The starting design was a nanobody modelled against a DUF7344 domain-containing protein from Halomicroarcula.

Target sequence: MAAQRSEPGPDELPERVVSDFLSADTCRVALSILDERGEPMVVEDLATAVVAARDDVAASDVTDGDRAAVCEELYDEHIPKLTATGVLSYDSMLGTVTLLRRGLVGRGRA

Starting nanobody: QVQLQESGGGSVQAGGSLKLSCAASGRISRIFLYGWFRQAPGQDREFVATINWAGRKYYADSVKGRFTISRDNAKNTGYLQMNSLKPEDTAVYYCAALARLDDGGRLVKKYWGQGTQVTVSS

Predicted starting complex, target first:
């Protein structure tokens, strides 16, 4: 039979939930940016940063179309799940996200 | 704690101008964003504009070209310059801010002012 493993504590996200978030490149990059900056971001600005990091271009070179596509993906696919799990806070009045749980992207070699 | 105090509201004729201020006080580490919102009687609070700490600005379509948001980080104050005012701009205007306290923590909270009345008569 499979090896027994203990359940995460009440404040920890299950490992499968974290793995699911990180399986989407946009979500993983967005979480990494929020963690590195340590500040709230307007979703459109986060989308710009995601495109810039993904495509290895300066933020000023990010096209409106690429920004809009990532912004739509963040709103439709990622922000609802991330807010529901307490990973980030979304303020619909200000259009901002704030990371509430750091360290989910375990790829940091500074 | 952080307190936001709006000022600069009042009554003007259509076509006139007003400048609102939002002074933040308290032990503040950083104000990441100011926002302006407005609420007319019987309506939901409506987004007007935001400005982040780097100065990037966003506006509601209904005010674009007429309103300008700005901030002075040295004074912990946000501003809303309102030009070409219309009767439809009549509302209580509220300032909001996302701020981190100067207490060693990393927590960011949203703060609201009490509002300032703007009345535009035709």
């Amino acid at each position: 039979m499979a090896a027994q493993r203990s359940e995460p504590g009440p404040d920890e996200l299950p490992e499968r939930v974290v793995s699911d978030f990180l399986s989407a490149d946009t979500c993983r990059v967005a979480l990494s940016i929020l963690d590195e900056r340590g500040e709230p971001m307007v979703v459109e600005d986060l989308a710009t940063a995601v495109v810039a990091a993904r495509d290895d271009v300066a933020a000023s070179d990010v096209t409106d179309g690429d920004r809009a596509a990532v912004c739509e993906e963040l709103y439709d696919e990622h922000i609802p799940k991330l807010t529901a799990t307490g990973v980030l806070s979304y303020d619909s009045m200000l259009g901002t996200v704030t990371l509430l749980r750091r360290g989910l992207v375990g790829r940091g070699r500074a | 704690q952080v307190q936001l105090q709006e000022s600069g509201g009042g009554s003007v004729q259509a076509g006139g101008s007003l400048k609102l201020s939002c002074a933040a006080s308290g032990r503040i580490s950083r104000i990441f964003l100011y926002g302006w919102f407005r609420q007319a009687p019987g309506q939901d609070r409506e987004f007007v504009a935001t400005i982040n700490w780097a100065g990037r600005k966003y506006y509601a379509d209904s005010v674009k070209g007429r309103f300008t948001i700005s901030r002075d980080n040295a004074k912990n104050t946000g501003y809303l310059q309102m030009n070409s005012l219309k009767p439809e701009d009549t509302a209580v205007y509220y300032c909001a801010a996302l701020a981190r306290l100067d207490d060693g923590g990393r927590l960011v909270k949203k703060y609201w002012g009490q509002g300032t009345q703007v009345t535009v008569s035709s």

Every structure here was predicted, and every outcome was inferred from those predictions without measurement. Residues are numbered sequentially along each chain, not by an antibody scheme.

The nanobody covered a nonpolar patch of target loops bordered by acidic residues. Its framework residues Phe37, Arg45 and Trp112 lay against target Met93, while Leu33, Phe37 and Leu98 met target Leu94, and Phe32, Leu98 and Val108 met target Pro40. Each CDR supplied a salt bridge: Arg30 of CDR1 to target Glu39, Arg56 of CDR2 to target Asp45, and Lys110 of CDR3 to target Asp91. Each mutant was built on, and compared with, the best design so far, called the template.

## Mutant 1: R30K+K110R

Binder Arg30 paired with target Glu39, and binder Lys110 paired with target Asp91 while touching Leu94. The modelled interface improved, and this mutant became the template. Both salt bridges persisted, and Arg110 also reached target Met93. Its broader guanidinium group may have added useful packing, although neither replacement was tested alone.

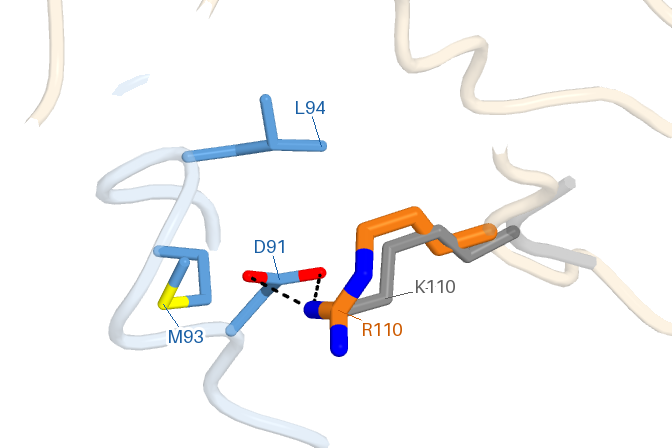
K110R beside target Asp91, Met93 and Leu94, with the old side chain gray, the new one orange and target residues blue. Throughout, dashed lines are the polar contacts of just the one model drawn; the text follows the consensus of the predictions, so the two can differ.

## Mutant 2: Y34F+A54N

Neither Tyr34 in CDR1 nor Ala54 in CDR2 had a persistent contact with the target. The mutant ranked lower and was discarded. The new residues made no steady contacts either, so the interface offered no explanation.

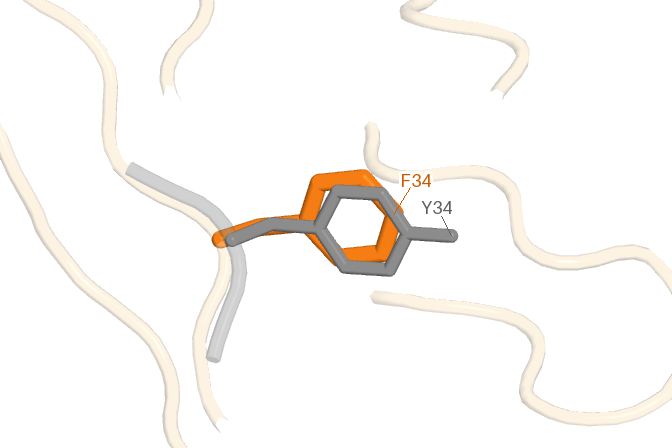
Y34F, with no target residue near enough to be drawn.

## Mutant 3: F32H+R100S+R110N

Binder Phe32 rested on target Glu39 and Pro40, Arg100 grazed target Gly38, and Arg110 held target Asp91, Met93 and Leu94. The mutant ranked far lower, and the template stayed. No reliable placement was found. Loss of the Asp91 salt bridge was a plausible cause, but could not be separated from the other changes.

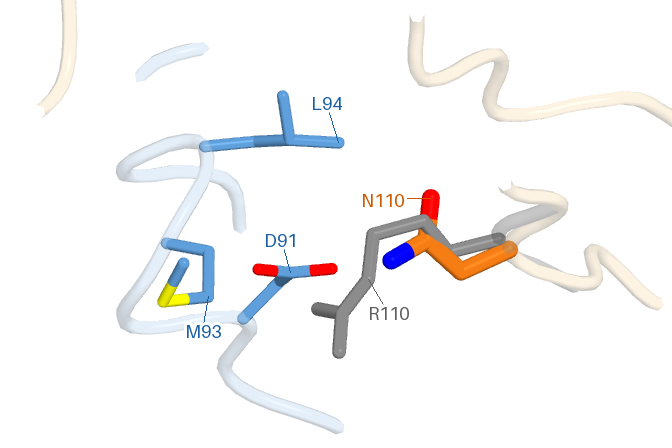
R110N laid onto the template's pose, with target Asp91, Met93 and Leu94.

## Mutant 4: Y58N

Tyr58 in CDR2 lay across target Val42, Glu44 and Asp45, hydrogen bonding to the last. The modelled interface deteriorated sharply, and the replacement was dropped. The nanobody could no longer be placed with confidence. Asparagine can form hydrogen bonds, but was probably too short to cover the same surface.

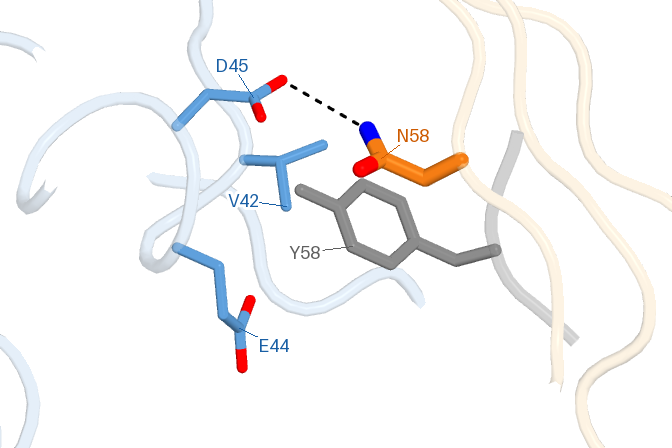
Y58N with target Val42, Glu44 and Asp45.

## Mutant 5: W53S+R56K+Y58R

In CDR2, Trp53 had no steady partner, Arg56 paired with target Asp45, and Tyr58 covered target Val42, Glu44 and Asp45. This mutant ranked higher and was carried forward. Ser53 hydrogen bonded to target Glu39, and Lys56 kept the bridge to Asp45. Arg58 still lay against target Val42 and formed salt bridges with both Glu44 and Asp45. A long cationic side chain probably suited these helical acids, though all three replacements may have contributed.

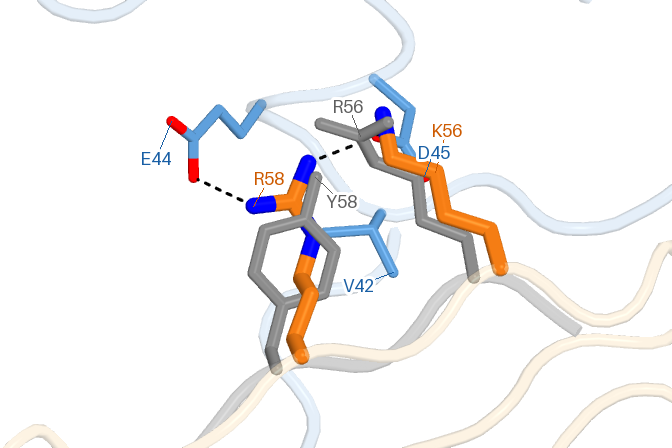
Y58R and R56K with target Val42, Glu44 and Asp45.

## Mutant 6: T50M+V108H+R110M

Binder Thr50 brushed target Leu94, Val108 sat on target Pro40 and Thr98, and Arg110 bridged to target Asp91. The combination ranked far lower and was not kept. Its position on the target was uncertain. Methionine offers much of arginine's length without the charge, which may have mattered, as may the added bulk at the other sites.

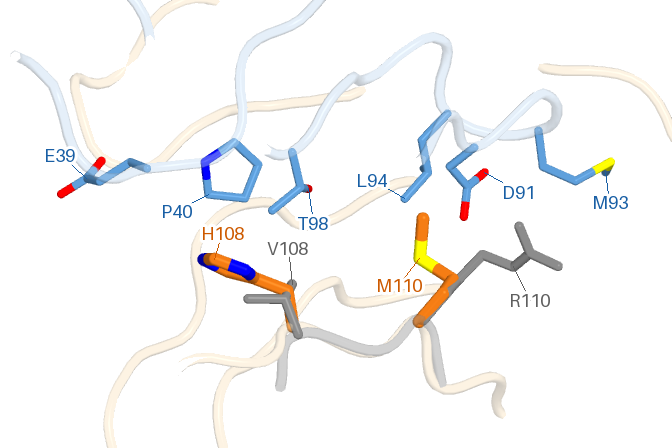
R110M and V108H laid onto the template's pose, near target Pro40, Asp91, Met93, Leu94 and Thr98.

## Mutant 7: L33I+K56E+R58F

Binder Leu33 touched target Leu94, while Lys56 and Arg58 engaged the target's Glu44 and Asp45 pair. A large deterioration of the modelled interface left the template unchanged. Ile33 shifted to target Thr96, Glu56 placed a negative charge near target Asp45, and Phe58 merely touched target Glu44. Exchanging the CDR2 salt bridges for repulsion was the likeliest cause.

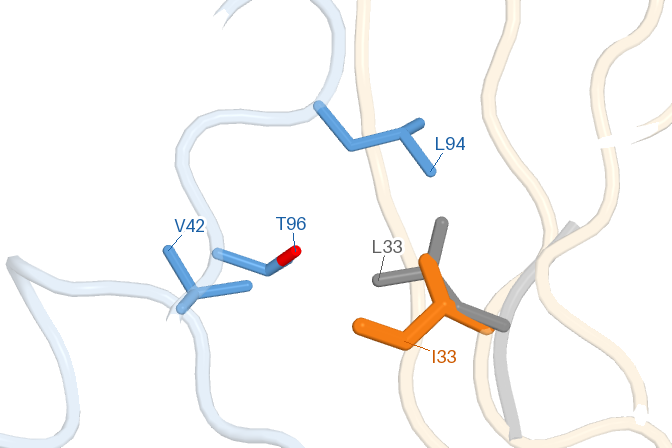
L33I with target Val42, Leu94 and Thr96.

## Mutant 8: V108W

Val108 in CDR3 contacted target Pro40 and Thr98. With tryptophan there, the modelled interface improved, giving a new template. Trp108 retained both contacts and extended to target Glu39. The broad indole probably covered this loop more fully, and aromatic rings generally pack well against proline.

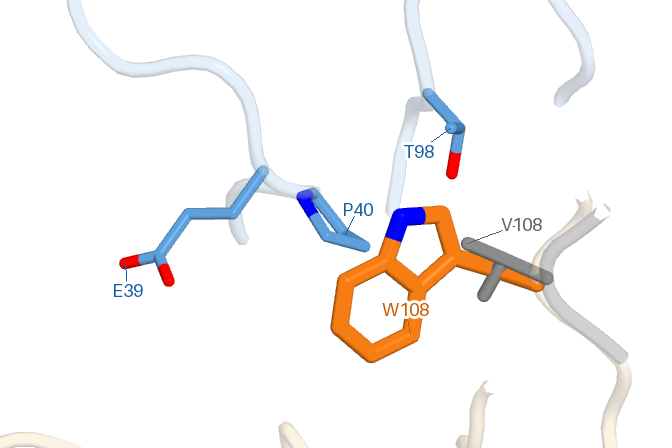
V108W with target Glu39, Pro40 and Thr98.

## Mutant 9: F32W+S53Y+R110N

Binder Phe32 lay on target Glu39 and Pro40, Ser53 now only skimmed that glutamate, and Arg110 paired with target Asp91. The mutant ranked far below the template and was set aside. No dependable complex emerged. Crowding by two larger rings, loss of the salt bridge, or both could have been responsible.

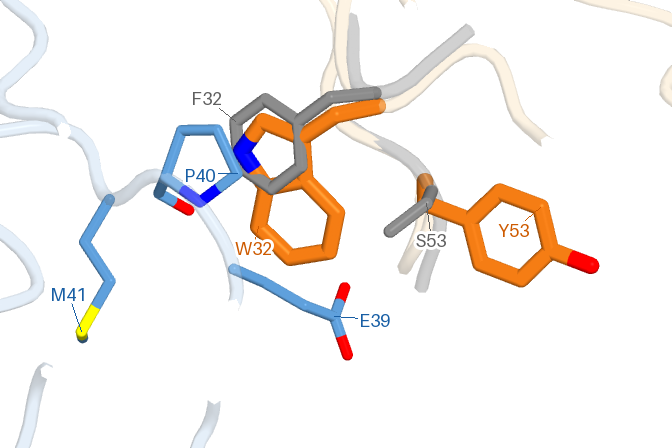
F32W and S53Y with target Glu39, Pro40 and Met41.

## Mutant 10: F32I+R110M

Binder Phe32 covered target Glu39 and Pro40, and Arg110 covered target Asp91, Met93 and Leu94. Replacing both made the modelled interface deteriorate greatly, so the template stood. The prediction did not settle on an orientation, consistent with a need for charge at position 110, although the missing ring may also have counted.

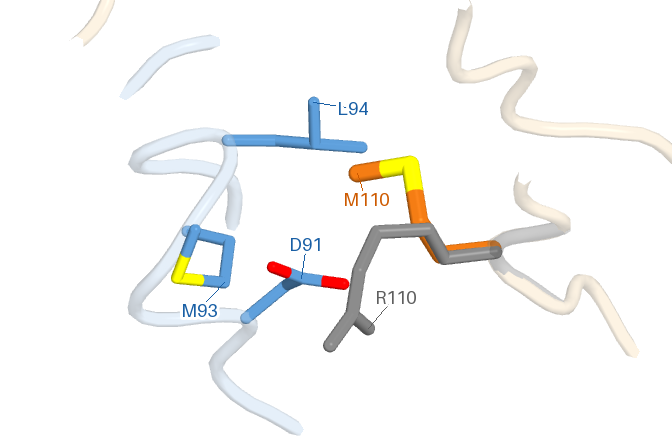
R110M laid onto the template's pose, with target Asp91, Met93 and Leu94.

## Mutant 11: F32S+S53L

Both binder residues bordered target Glu39, Ser53 only lightly, and Phe32 also met target Pro40. The mutant ranked lower and was dropped. Ser32 kept only the Pro40 contact, while Leu53 remained marginal. Reduced coverage of the loop may have contributed.

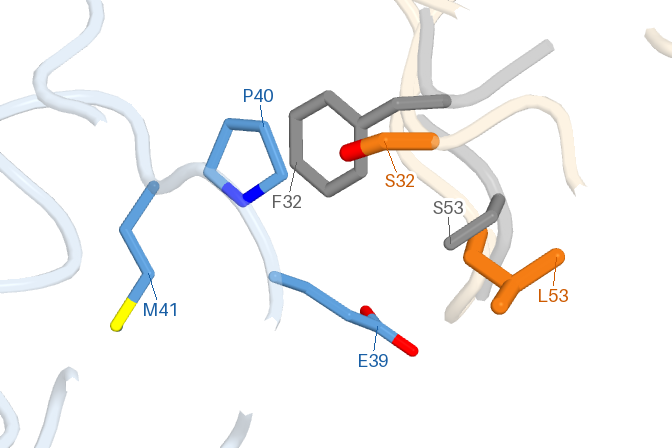
F32S and S53L with target Glu39, Pro40 and Met41.

## Mutant 12: F32Y+R58G+A96V

In this template, binder Phe32 met target Glu39 and Pro40, Arg58 touched target Val42 and paired with Glu44, and Ala96 grazed target Leu94. The modelled interface deteriorated severely, and nothing was retained. Tyr32 added contact with target Met41 and hydrogen bonds to the Pro40 and Val42 backbone, and Val96 settled against target Leu94. Gly58, however, had no steady contact, a loss that apparently outweighed those gains.

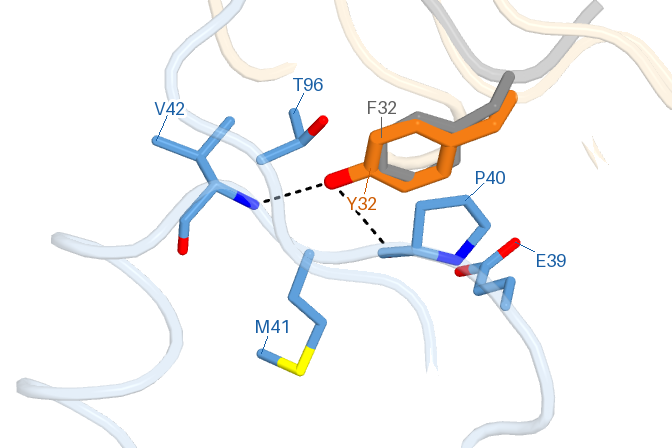
F32Y with target Glu39, Pro40, Met41, Val42 and Thr96.

## Mutant 13: A96L+L98W+R110N

In CDR3, Ala96 scarcely reached target Leu94, Leu98 sat among target Pro40, Leu94 and Thr96, and Arg110 paired with target Asp91. Ranking far lower, this mutant was rejected. It had no trustworthy placement. The larger side chains may have overfilled the centre of the interface while the salt bridge was lost.

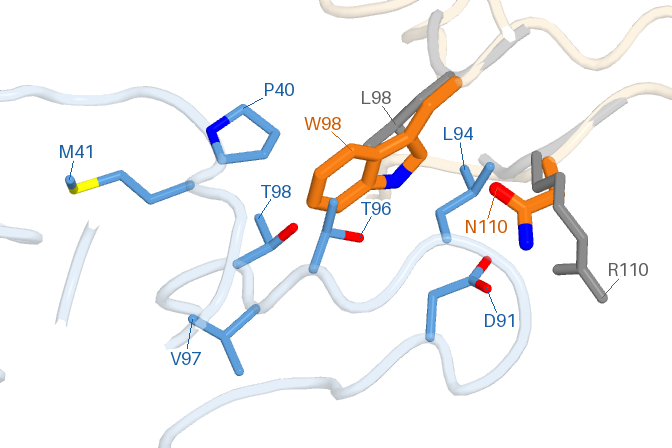
R110N and L98W laid onto the template's pose, near target Pro40, Asp91, Leu94 and Thr96.

## Mutant 14: Y34F+N52D

Binder Tyr34 had no steady target contact, and Asn52, originally hydrogen bonded to target Asp45, now only brushed it. The mutant ranked higher and became the template. The contacts did not explain why: Phe34 remained without a partner, and Asp52 put a like charge near target Asp45. Y34F had also appeared in the lower-ranked mutant 2, so its own effect remained unclear.

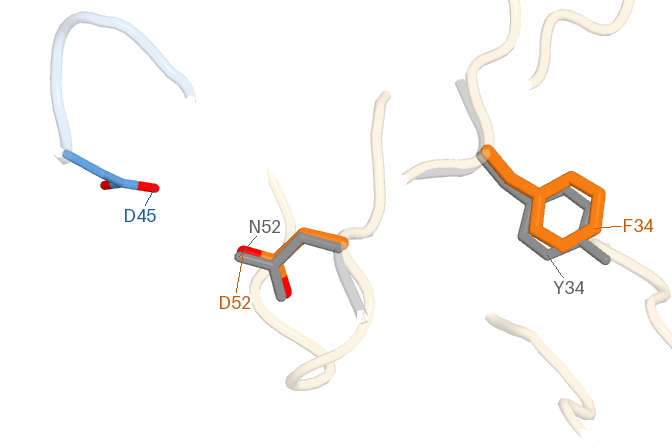
N52D and Y34F with target Asp45.

## Mutant 15: K56Y+W108I+R110F

Binder Lys56 and Arg110 bridged to target Asp45 and Asp91, respectively, and Trp108 covered target Glu39, Pro40 and Thr98. The result ranked far lower and was discarded. The nanobody's position was unresolved, plausibly because two charge pairs and a broad packing surface disappeared together.

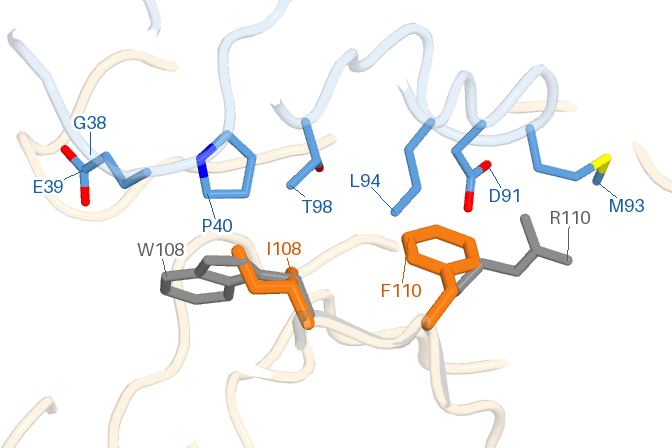
R110F and W108I laid onto the template's pose, near target Glu39, Pro40, Asp91, Met93, Leu94 and Thr98.

## Mutant 16: R58Y+W108V

These replacements restored two starting residues. Binder Arg58 touched target Val42 and Glu44 and now paired with Asp45, while Trp108 spanned target Glu39, Pro40 and Thr98. The modelled interface deteriorated steeply, and the template was kept. Tyr58 offered a hydrogen bond in place of the salt bridge, Val108 reached only target Pro40, and binder Leu33 moved from target Leu94 to Thr96. Lost charge and lost coverage probably both contributed.

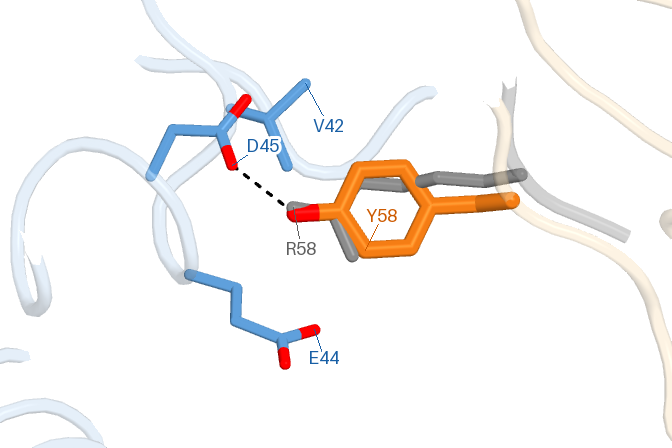
R58Y with target Val42, Glu44 and Asp45.

## Mutant 17: F32L

Phe32 in CDR1 rested against target Glu39 and Pro40. The mutant ranked about level with the template and did not replace it. Leu32 held only Pro40, and binder Leu33 gained target Val42, while Leu98 and Trp108 lost target Thr96 and Thr98, respectively. An aromatic ring thus seemed dispensable when leucine covered the proline.

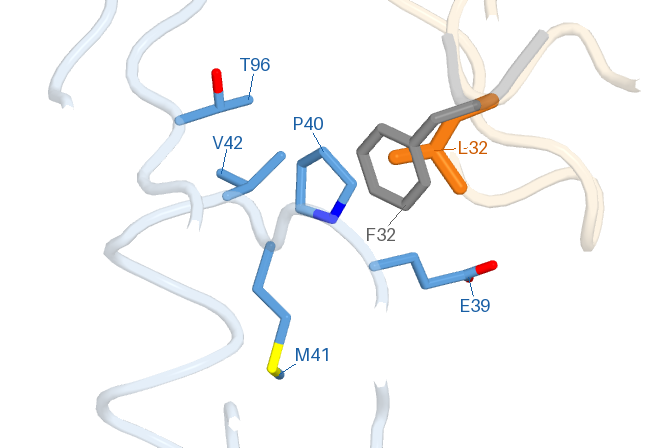
F32L with target Glu39, Pro40, Met41, Val42 and Thr96.

## Mutant 18: R58N

Binder Arg58 lay along target Val42 and Glu44 and bridged to Asp45. This single replacement ranked far lower and was not adopted. Asn58 made no lasting contact, and binder Phe32 and Arg45 lost target Glu39 and Met93, respectively. As in mutant 4, asparagine appeared too short, and the effect seemed to spread across the interface.

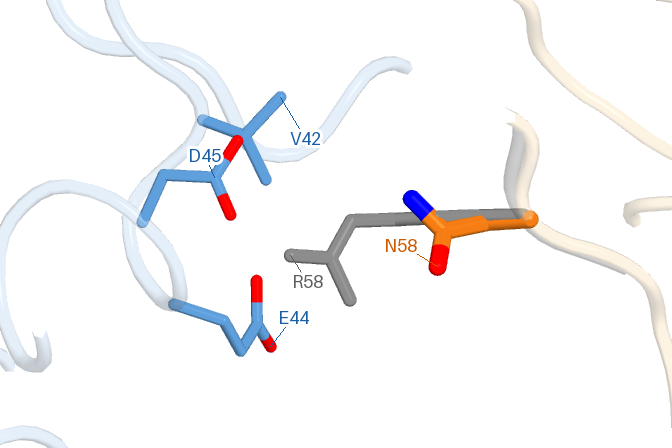
R58N with target Val42, Glu44 and Asp45.

## The final design and the target's preferences

The best design was mutant 14, carrying R30K+Y34F+N52D+W53S+R56K+Y58R+V108W+K110R. It ranked far higher than the start, and its interface was predicted with confidence.

Final nanobody: QVQLQESGGGSVQAGGSLKLSCAASGRISKIFLFGWFRQAPGQDREFVATIDSAGKKRYADSVKGRFTISRDNAKNTGYLQMNSLKPEDTAVYYCAALARLDDGGRLWKRYWGQGTQVTVSS

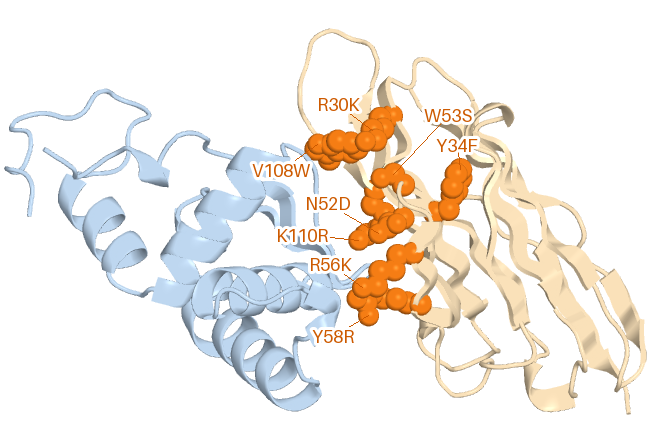
The final complex, with the target pale blue, the binder pale orange and side chains that differ from the start as orange spheres.

The predictions favored positive side chains facing the target's acids: Lys30 at Glu39, Lys56 and Arg58 at the helix bearing Glu44 and Asp45, and Arg110 at Asp91. Binder position 58 had the clearest evidence, apparently needing reach and preferably positive charge. Every mutant with an uncharged residue at 110 ranked far lower, although each carried other replacements.

Between these charges, the predictions favored nonpolar coverage. Target Pro40 was served by a large aromatic at binder position 108, phenylalanine or leucine at 32, and Leu98. Binder Leu33, Phe37, Arg45 and Trp112 covered target Met93 and Leu94, though the framework residues were never varied.

The models argued against short residues at binder position 58 and, less directly, against neutralizing 110, reversing the charge at 56 or enlarging 98. Extra contacts elsewhere did not make up for losing Arg58.